Designing a minibinder against FliW

How can a small helical protein grip a surface that is mostly oily but edged with charge? The site on FliW, a flagellar assembly factor from Chloroflexota, combines leucine, valine and isoleucine side chains with proline-rich loops, some carrying aspartates. A binder must cover the nonpolar surface while leaving polar groups either partnered or in water.

Target sequence: MQRCDDPTVTLPAKEPSAMPNQLLERSLELTFPEGLVGYPEWSRFILEELPDGGPVAMLQSQDVEEISFLVTVPRLVCPSYAFDTPASVRQLLGLSAGQDPAALCMLVVRQDPLVITANLLGPLLYNPATGLAYQLVLSSSTYSAQHPVVPRGPGSRGD

Starting binder, 65 residues in three helices: MSLREVFEALLEILAEAYRRQYKDNPEAWAKQSKAVRDFLEENLPEDEADELFEEFEELWYELAQ

A model of the two together, with the target as the first chain:
């Protein structure tokens, strides 16, 4: 068997540069007080780009420099995506009444063959004003953690 | 924003990542470049796949300079 350089593309780590609770033009510090699912110790991240910087961003860990994730807006890959945010999560994020959190989903790029999926089961929710974030598991839904992302043209329904 | 814009951004990111990872390995680069081409051709009309692949390939060569 030939050795391969696969299966997941990971962007290079970036140096932490943002001041706490202060937005840089192309980055936002996010704090996950409960970490990521399965990784409670990974709590500090920098979200590099979005909004207006394009539909894909990098979520760079400040706890482990080698760890980064590609993320996108869930409705861009699944237009009907919808879910309720529990009241406890709303309080954790510091959301105002009637304010919805911003939502991201992780993208996974696998190689050989090239397969791109989105984790719609575990969206990342955040409040841009507070920098607080939370990974919510939609355990009562039918959303997939490996939702296929394929480049189809503008669709049969207004996407 | 649209799904097409998501893929354009992903291709740009992949080109940069692949260049960094494969800059001294032309066989691996050729393999991954073909995988991107196959993916686009399987999912898009030929004209659109060709256009996106040319943009991907051009970015790759620019970054390799």
């Amino acid at each position: 068997m030939q050795r391969c350089d696969d299966p997941t593309v990971t962007l290079p780590a970036k140096e932490p540069s943002a001041m706490p609770n202060q937005l840089l033009e192309r980055s936002l510090e996010l704090t996950f007080p409960e970490g990521l699912v399965g990784y409670p110790e990974w709590s500090r991240f920098i979200l590099e780009e979005l909004p207006d910087g394009g539909p894909v961003a990098m979520l760079q860990s400040q706890d482990v420099e080698e760890i980064s994730f590609l993320v996108t807006v869930p409705r861009l890959v699944c237009p009907s995506y919808a879910f309720d945010t529990p009241a406890s999560v709303r309080q954790l994020l510091g959301l105002s009444a009637g304010q919805d959190p911003a939502a991201l989903c992780m993208l996974v790029v696998r190689q050989d063959p090239l397969v791109i999926t989105a984790n719609l089961l575990g969206p990342l929710l955040y409040n841009p004003a507070t920098g607080l974030a939370y990974q919510l598991v939609l355990s009562s839904s039918t959303y997939s953690a490996q939702h296929p992302v394929v480049p189809r043209g503008p669709g049969s329904r207004g996407d | 924003m649209s799904l097409r814009e998501v893929f354009e951004a992903l291709l740009e990111i992949l080109a940069e990542a692949y260049r960094r990872q494969y800059k001294d390995n032309p066989e691996a680069w050729a393999k991954q470049s073909k995988a991107v081409r196959d993916f686009l051709e399987e999912n898009l009309p030929e004209d659109e796949a060709d256009e996106l692949f040319e943009e991907f390939e051009e970015l790759w060569y620019e970054l390799a300079q």

All structures and outcomes here come from computation, not experiment. Each step mutates the best binder so far, called the parent, and is compared with it.

Step 1. Is it true, as a colleague thinks, that the Ala35Gln variant binds more poorly than the parent? Prediction: No, it binds more strongly. Ala35, in the binder's second helix, only grazes target Leu114. Glutamine reaches far enough to hydrogen-bond with the target backbone at Asp112 and Leu114, and with the Asp112 side chain. Its amide, both donor and acceptor, seems well matched to this loop. The mutation is kept.

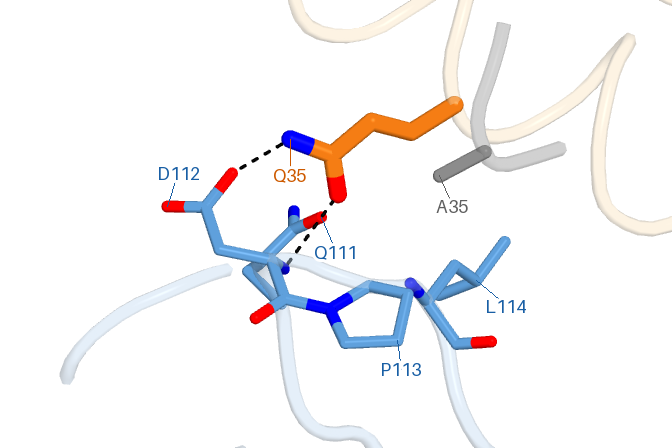
Ala35Gln beside target Gln111, Asp112, Pro113 and Leu114, with the old side chain gray, the new one orange and target residues blue. In every panel, a dashed line is a polar contact in that particular model; a bond that most other predictions lack is treated as absent in the text.

Step 2. Which label fits Glu12Arg: beneficial, detrimental or neutral? Prediction: Beneficial. Glu12, in the binder's first helix, holds a negative charge near target Asp52. Arginine lies against that aspartate and hydrogen-bonds to its backbone. Replacing repulsion with attraction is the likely gain, and Arg12 stays.

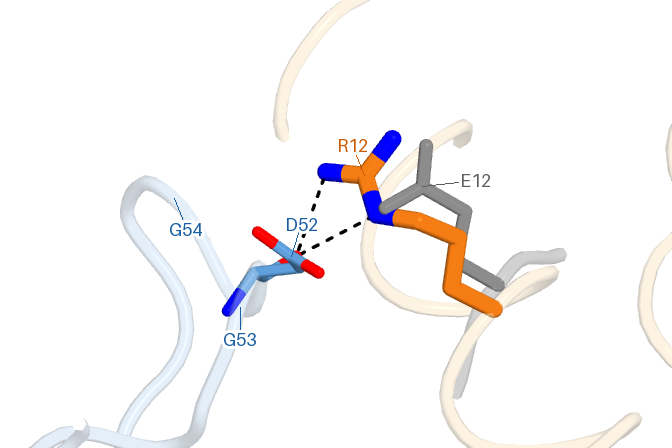
Glu12Arg beside target Asp52, Gly53 and Gly54.

Step 3. Does Phe7Met + Pro45Ser make a better or a worse binder? Prediction: A better binder. Phe7, in the first helix, touches target Ile116 and Pro151, whereas the flexible methionine lies along target Val149, Val150 and Pro151. Binder position 45, in a loop, has no lasting contact either way. Methionine may fit the surface better, but serine could help through the binder's own conformation, so neither gets sole credit. Both carry forward.

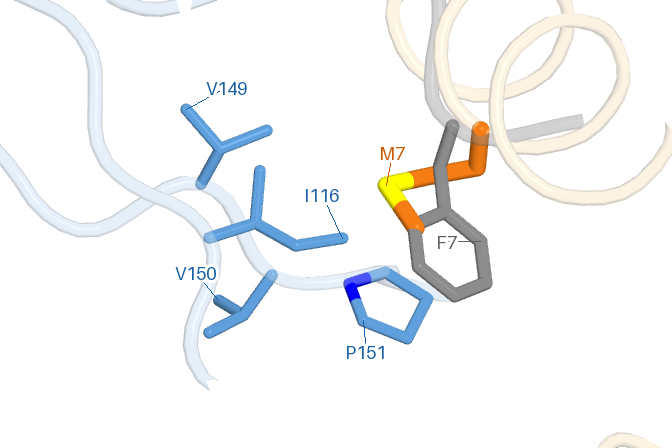
Phe7Met beside target Ile116, Val149, Val150 and Pro151.

Step 4. Does Val6Ile compromise recognition of the target? Prediction: Yes, severely. Both side chains meet target Pro55 and Leu76 from the first helix. Elsewhere, binder Leu3 loses target Val77 and binder Phe39 loses target Val150, while binder Met7 gains target Ile116. These shifts hardly explain so large a drop, though the extra carbon may crowd a snug site. Val6 stays.

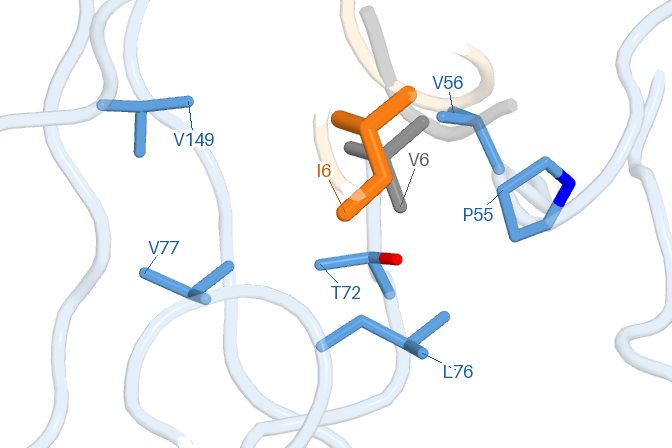
Val6Ile beside target Pro55, Val56, Leu76 and Val77.

Step 5. Does the Leu44Gln variant lose or gain affinity relative to the parent? Prediction: It loses affinity. Leu44, in the loop after the second helix, rests against target Pro151 and Arg152. Glutamine hydrogen-bonds to the Pro151 backbone but gives up Arg152, and binder Met7 and Phe39 both lose target Val150. The new bond apparently cannot repay the lost nonpolar contact. The parent stands.

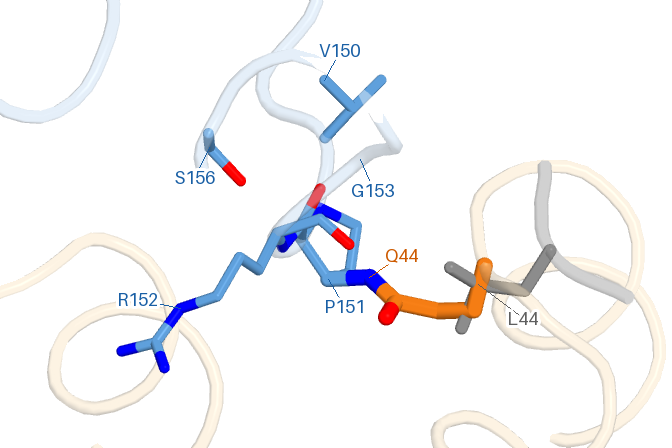
Leu44Gln beside target Val150, Pro151 and Arg152.

Step 6. Is a colleague right that Arg12Lys + Lys31Ile + Leu44Ile binds more poorly than the parent? Prediction: Yes, far more poorly. Lysine at 12 still touches target Asp52 but lacks the salt bridge that arginine makes in the parent. Isoleucine at 31, in the second helix, forfeits a salt bridge to target Asp112, while Ile44 keeps leucine's partners. The lost charge pairs are plausible causes, but the mutations cannot be separated. None is kept.

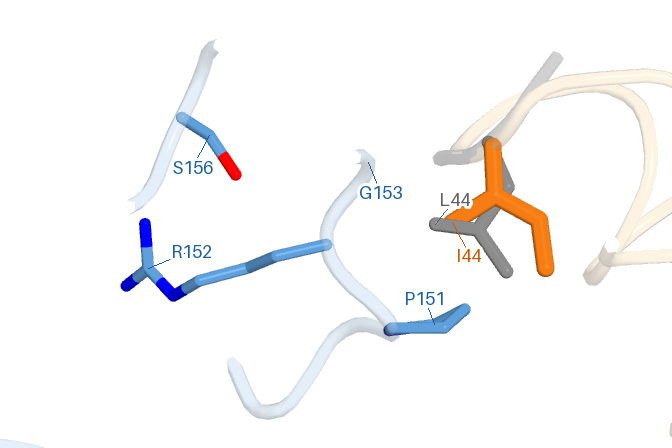
Leu44Ile beside target Pro151, Arg152 and Gly153.

Step 7. Is Met7Val + Phe39Tyr beneficial, detrimental or neutral? Prediction: Detrimental. The short valine only brushes target Val149 and Val150 and misses Pro151. Tyrosine at 39, in the second helix, keeps target Leu114, Ile116 and Val150 but trades Pro151 for Val115. Binder Leu44 also slips off target Pro151 and Arg152. Uncovering that proline may be the shared cost, and both mutations are dropped.

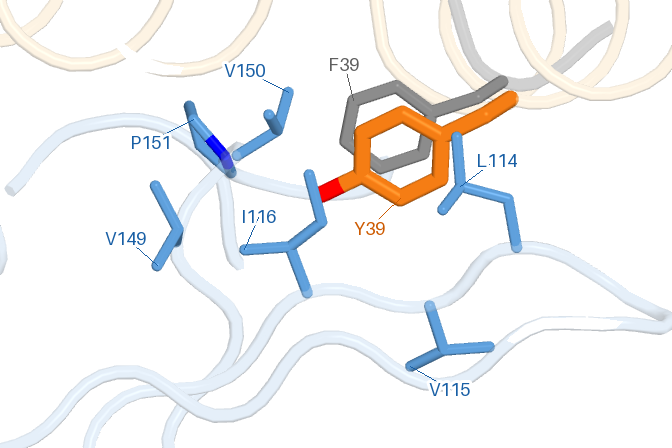
Phe39Tyr beside target Leu114, Val115, Ile116, Val150 and Pro151.

Step 8. Would Arg12Met + Ala17Asp + Gln35Arg give a better or a worse binder? Prediction: A much worse binder. The variant cannot be placed reliably on the target, so its contacts are unknown. It removes the charge that pairs with target Asp52, replaces the amide bonded to the target's Asp112 loop, and adds an acid at a first-helix position with no lasting contact. Any of these could contribute. The parent stands.

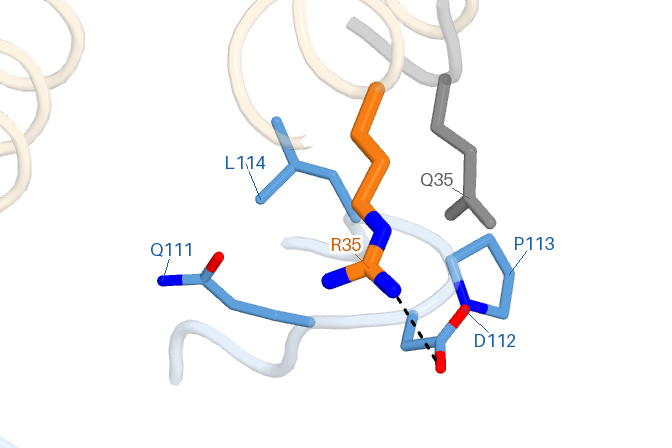
Gln35Arg with target Gln111, Asp112, Pro113 and Leu114.

Step 9. Is recognition of the target compromised by Arg12Ile + Leu44Ile? Prediction: Yes, badly. Isoleucine at 12 abandons the salt bridge to target Asp52 and merely skims target Leu23. Ile44 holds target Pro151 but loses Arg152, and binder Met7 and Phe39 lose target Val150. As in step 6, Arg12 and Leu44 are replaced together, so their shares remain unclear. Neither mutation is kept.

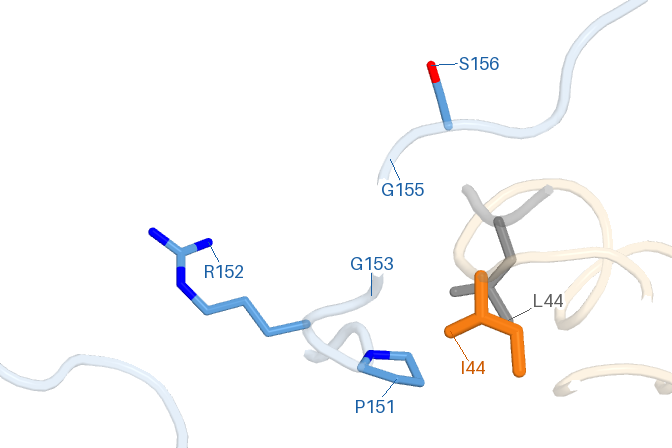
Leu44Ile beside target Pro151, Arg152 and Gly153.

Step 10. With Gln35Arg alone, is affinity lost or gained? Prediction: A great deal is lost. Arginine forms a salt bridge with target Asp112, but glutamine's hydrogen bonds to the Asp112 and Leu114 backbone vanish, as does binder Lys31's salt bridge to Asp112. This spot seems to suit a compact amide better than a long cation. The mutation could by itself account for step 8, and Gln35 stays.

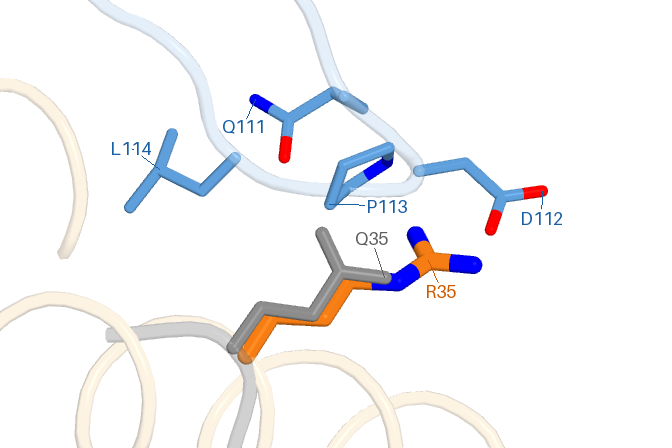
Gln35Arg beside target Gln111, Asp112, Pro113 and Leu114.

Step 11. A colleague expects Gln32Leu to bind more poorly than the parent; is that so? Prediction: No, it binds more strongly. Gln32 has only glancing contact with target Gln111 and Asp112, and leucine has no persistent contact. Binder Lys31 and Gln35 even lose their bonds to the Asp112 side chain. The contacts do not explain the gain, though leucine may stabilize the second helix. Leu32 joins the parent.

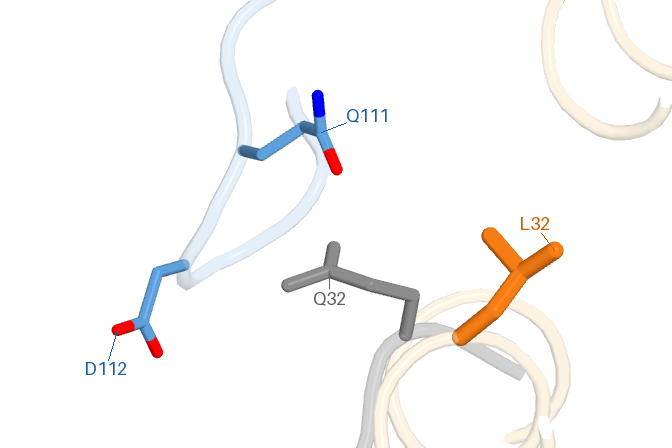
Gln32Leu near target Gln111 and Asp112.

Step 12. Should Met1Pro + Leu3Pro + Ile13Tyr be labelled beneficial, detrimental or neutral? Prediction: Beneficial. At the binder's tip, Pro1 keeps target Pro55 and Leu76, while Pro3 exchanges target Val77 for Leu76, Arg152 and Gly158. Further along the first helix, tyrosine retains isoleucine's contacts with target Leu50 and Leu70 and adds Met58. Binder Glu51 also reaches target Pro154. A stiffer tip and a broader ring could each help, and all three mutations carry forward together.

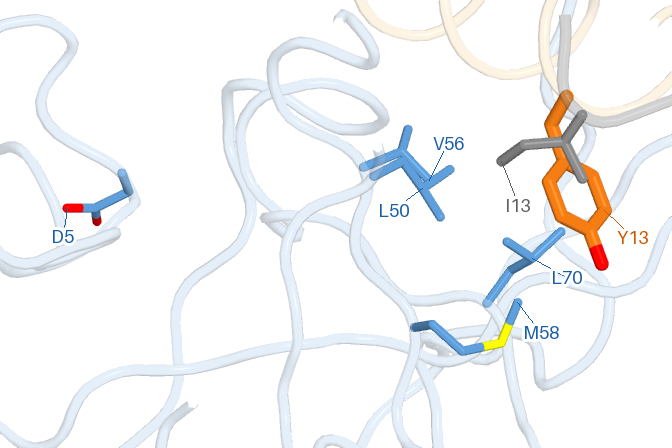
Ile13Tyr beside target Leu50, Val56, Met58 and Leu70.

Step 13. Does Lys34Arg turn this into a better or a worse binder? Prediction: A worse binder. Neither side chain at this second-helix position stays in touch with the target. Neighboring Gln35 gains a hydrogen bond to target Gln111 but loses its close fit against Asp112, and binder Glu48 leaves target Gly153 and Pro154. Any effect appears indirect, with no clear cause in the contacts. Lys34 stays.

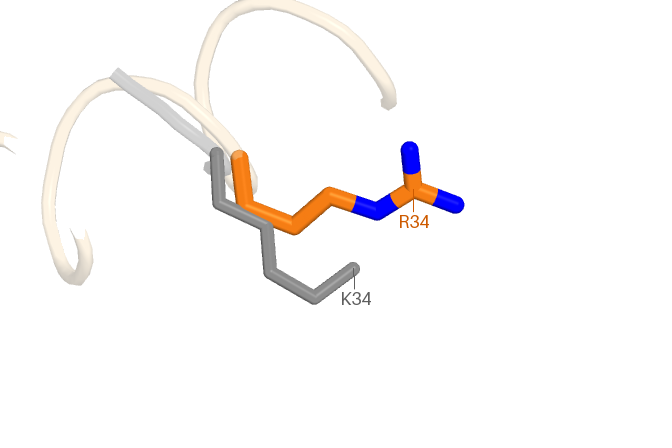
Lys34Arg, with no target residue close enough to be drawn.

Step 14. Does Val6Ile + Leu44Phe + Tyr61Glu compromise recognition? Prediction: Yes, severely. The binder shifts on the target. Ile6 keeps target Leu76 but loses Pro55, and the bulky Phe44 meets target Val150 instead of Pro151 and Arg152. Position 61, in the third helix, has no lasting contact before or after. Val6Ile is already costly alone in step 4, though the other mutations may add to the loss. None is kept.

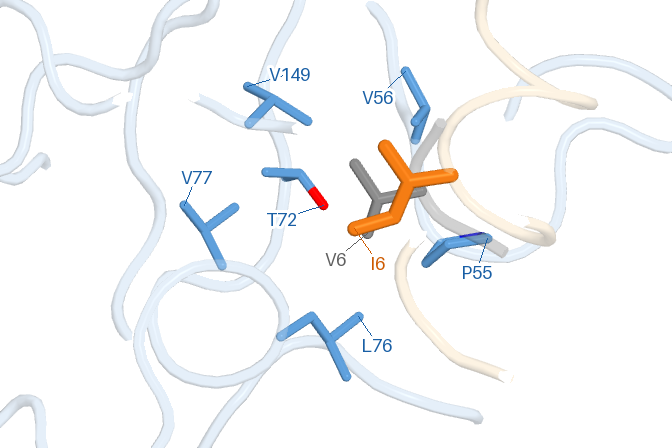
Val6Ile beside target Pro55, Val56, Leu76 and Val77.

Step 15. Does the Glu5Gly + Val6Arg + Gln35Met variant lose or gain affinity? Prediction: It loses heavily. No dependable bound arrangement emerges. Glycine removes a side chain that touches target Pro55 and may loosen the first helix. Arginine brings charge to valine's oily site at target Pro55 and Leu76, and methionine cannot reproduce glutamine's hydrogen bond to the target's Asp112 backbone. Each is a plausible cause, and the parent stands.

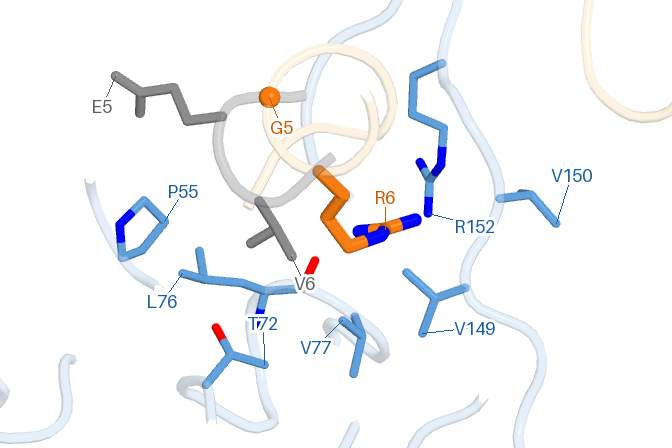
Val6Arg and Glu5Gly, with the variant laid onto the parent's pose, near target Pro55, Leu76 and Val77.

Step 16. Is it true, as a colleague thinks, that Glu5Asp + Phe39Tyr + Leu44Phe binds more poorly than the parent? Prediction: Yes, by a wide margin. Asp5 still touches target Pro55, but the binder moves. Tyr39 exchanges target Pro151 for Val115, Phe44 leaves target Pro151 and Arg152 for Val150, and binder Met7 loses target Val149 and Pro151. The larger side chains may together dislodge that loop from its seat. All three mutations are dropped.

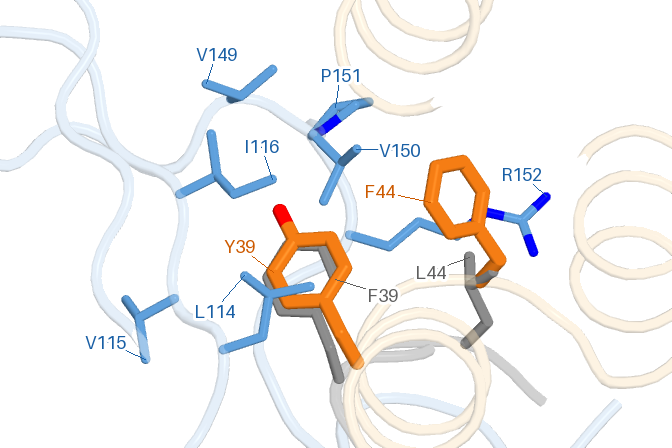
Phe39Tyr and Leu44Phe beside target Leu114, Ile116, Val150, Pro151 and Arg152.

Step 17. Taken alone, is Phe39Tyr beneficial, detrimental or neutral? Prediction: Strongly detrimental. Tyrosine keeps target Leu114 and Ile116 and hydrogen-bonds to the target's Val149 backbone, yet it loses Pro151, as do binder Leu40 and Asn43. The added hydroxyl seems to disrupt a close nonpolar fit, consistent with the loss of Pro151 in steps 7 and 16. Phe39 stays.

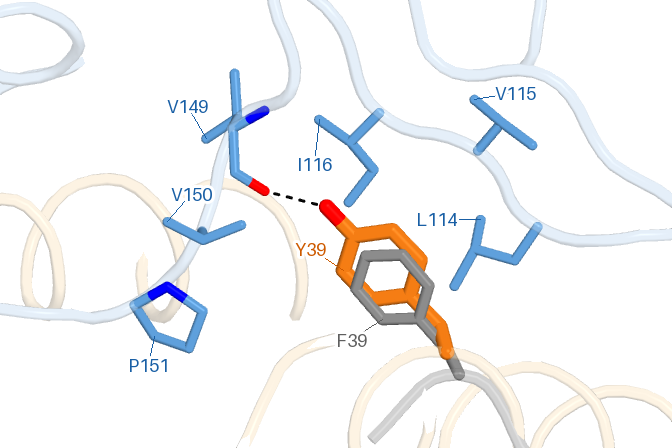
Phe39Tyr beside target Leu114, Ile116, Val149 and Pro151.

Step 18. Is the binder better or worse with Val6Ile + Ala28Pro + Phe39Tyr? Prediction: Much worse. Its position on the target is too uncertain for contacts to be read. The mutations at 6 and 39 are each costly alone. Proline at 28, which as alanine has no lasting target contact, might disturb the second helix, but its share is unknown. The parent stands.

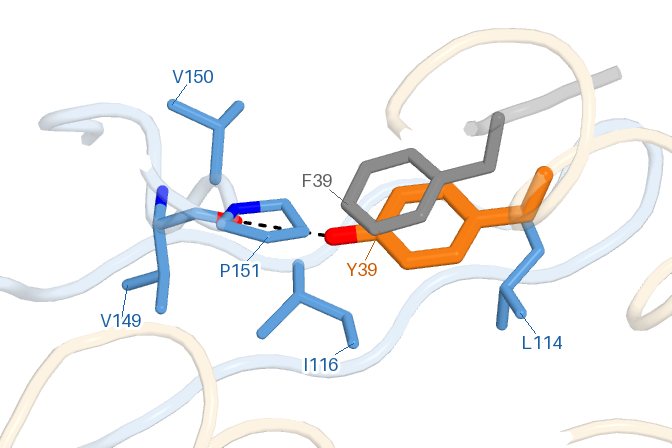
Phe39Tyr with target Leu114, Ile116, Val149, Val150 and Pro151.

Step 19. Does Glu5Asp by itself compromise recognition? Prediction: No, recognition is essentially unaffected. The shorter acid still touches target Pro55. Binder Arg12 gains a salt bridge to target Asp52 while binder Glu16 comes near that same negative charge, effects that may cancel. The loss in step 16 therefore probably stems from its other mutations. With no gain, Glu5 stays.

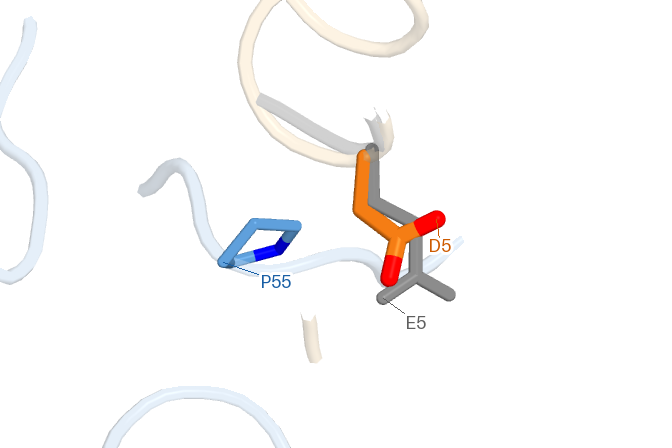
Glu5Asp beside target Pro55.

The best design is the one from step 12, carrying Met1Pro + Leu3Pro + Phe7Met + Glu12Arg + Ile13Tyr + Gln32Leu + Ala35Gln + Pro45Ser. It is predicted to bind far better than the starting design, with a confidently modelled interface.

Final sequence: PSPREVMEALLRYLAEAYRRQYKDNPEAWAKLSKQVRDFLEENLSEDEADELFEEFEELWYELAQ

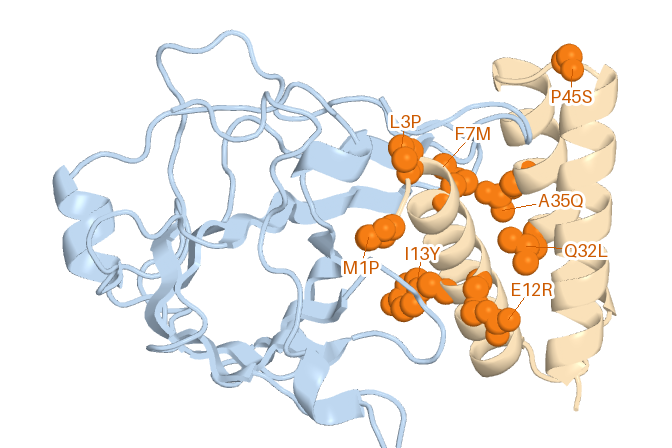
The final complex, with the target pale blue, the binder pale orange and side chains that differ from the start shown as orange spheres.

What does FliW want from a binder? The predictions favor a closely fitted nonpolar core. Binder Val6 sits against target Pro55 and Leu76, and binder Leu10 against target Val56, Leu107 and Ile116. Binder Met7, Phe39 and Leu44 gather around target Pro151, offering a flexible chain, a plain aromatic ring and a medium aliphatic group. Tyr13, which covers target Leu50, Met58 and Leu70, is favored as a set with Pro1 and Pro3.

At the edges, the predictions favor arginine at binder position 12, facing target Asp52, and glutamine at 35, bonded to the target's Asp112 backbone. Leucine is preferred at 32 for reasons the contacts leave open, and either acid serves at 5.

They disfavor extra bulk at 6, a hydroxyl on the ring at 39, a polar amide at 44, glutamate at 12 and arginine at 34 or 35. In these models, a new hydrogen bond or salt bridge is a poor trade when it displaces the fit around target Pro151 or the backbone bonding at target Asp112.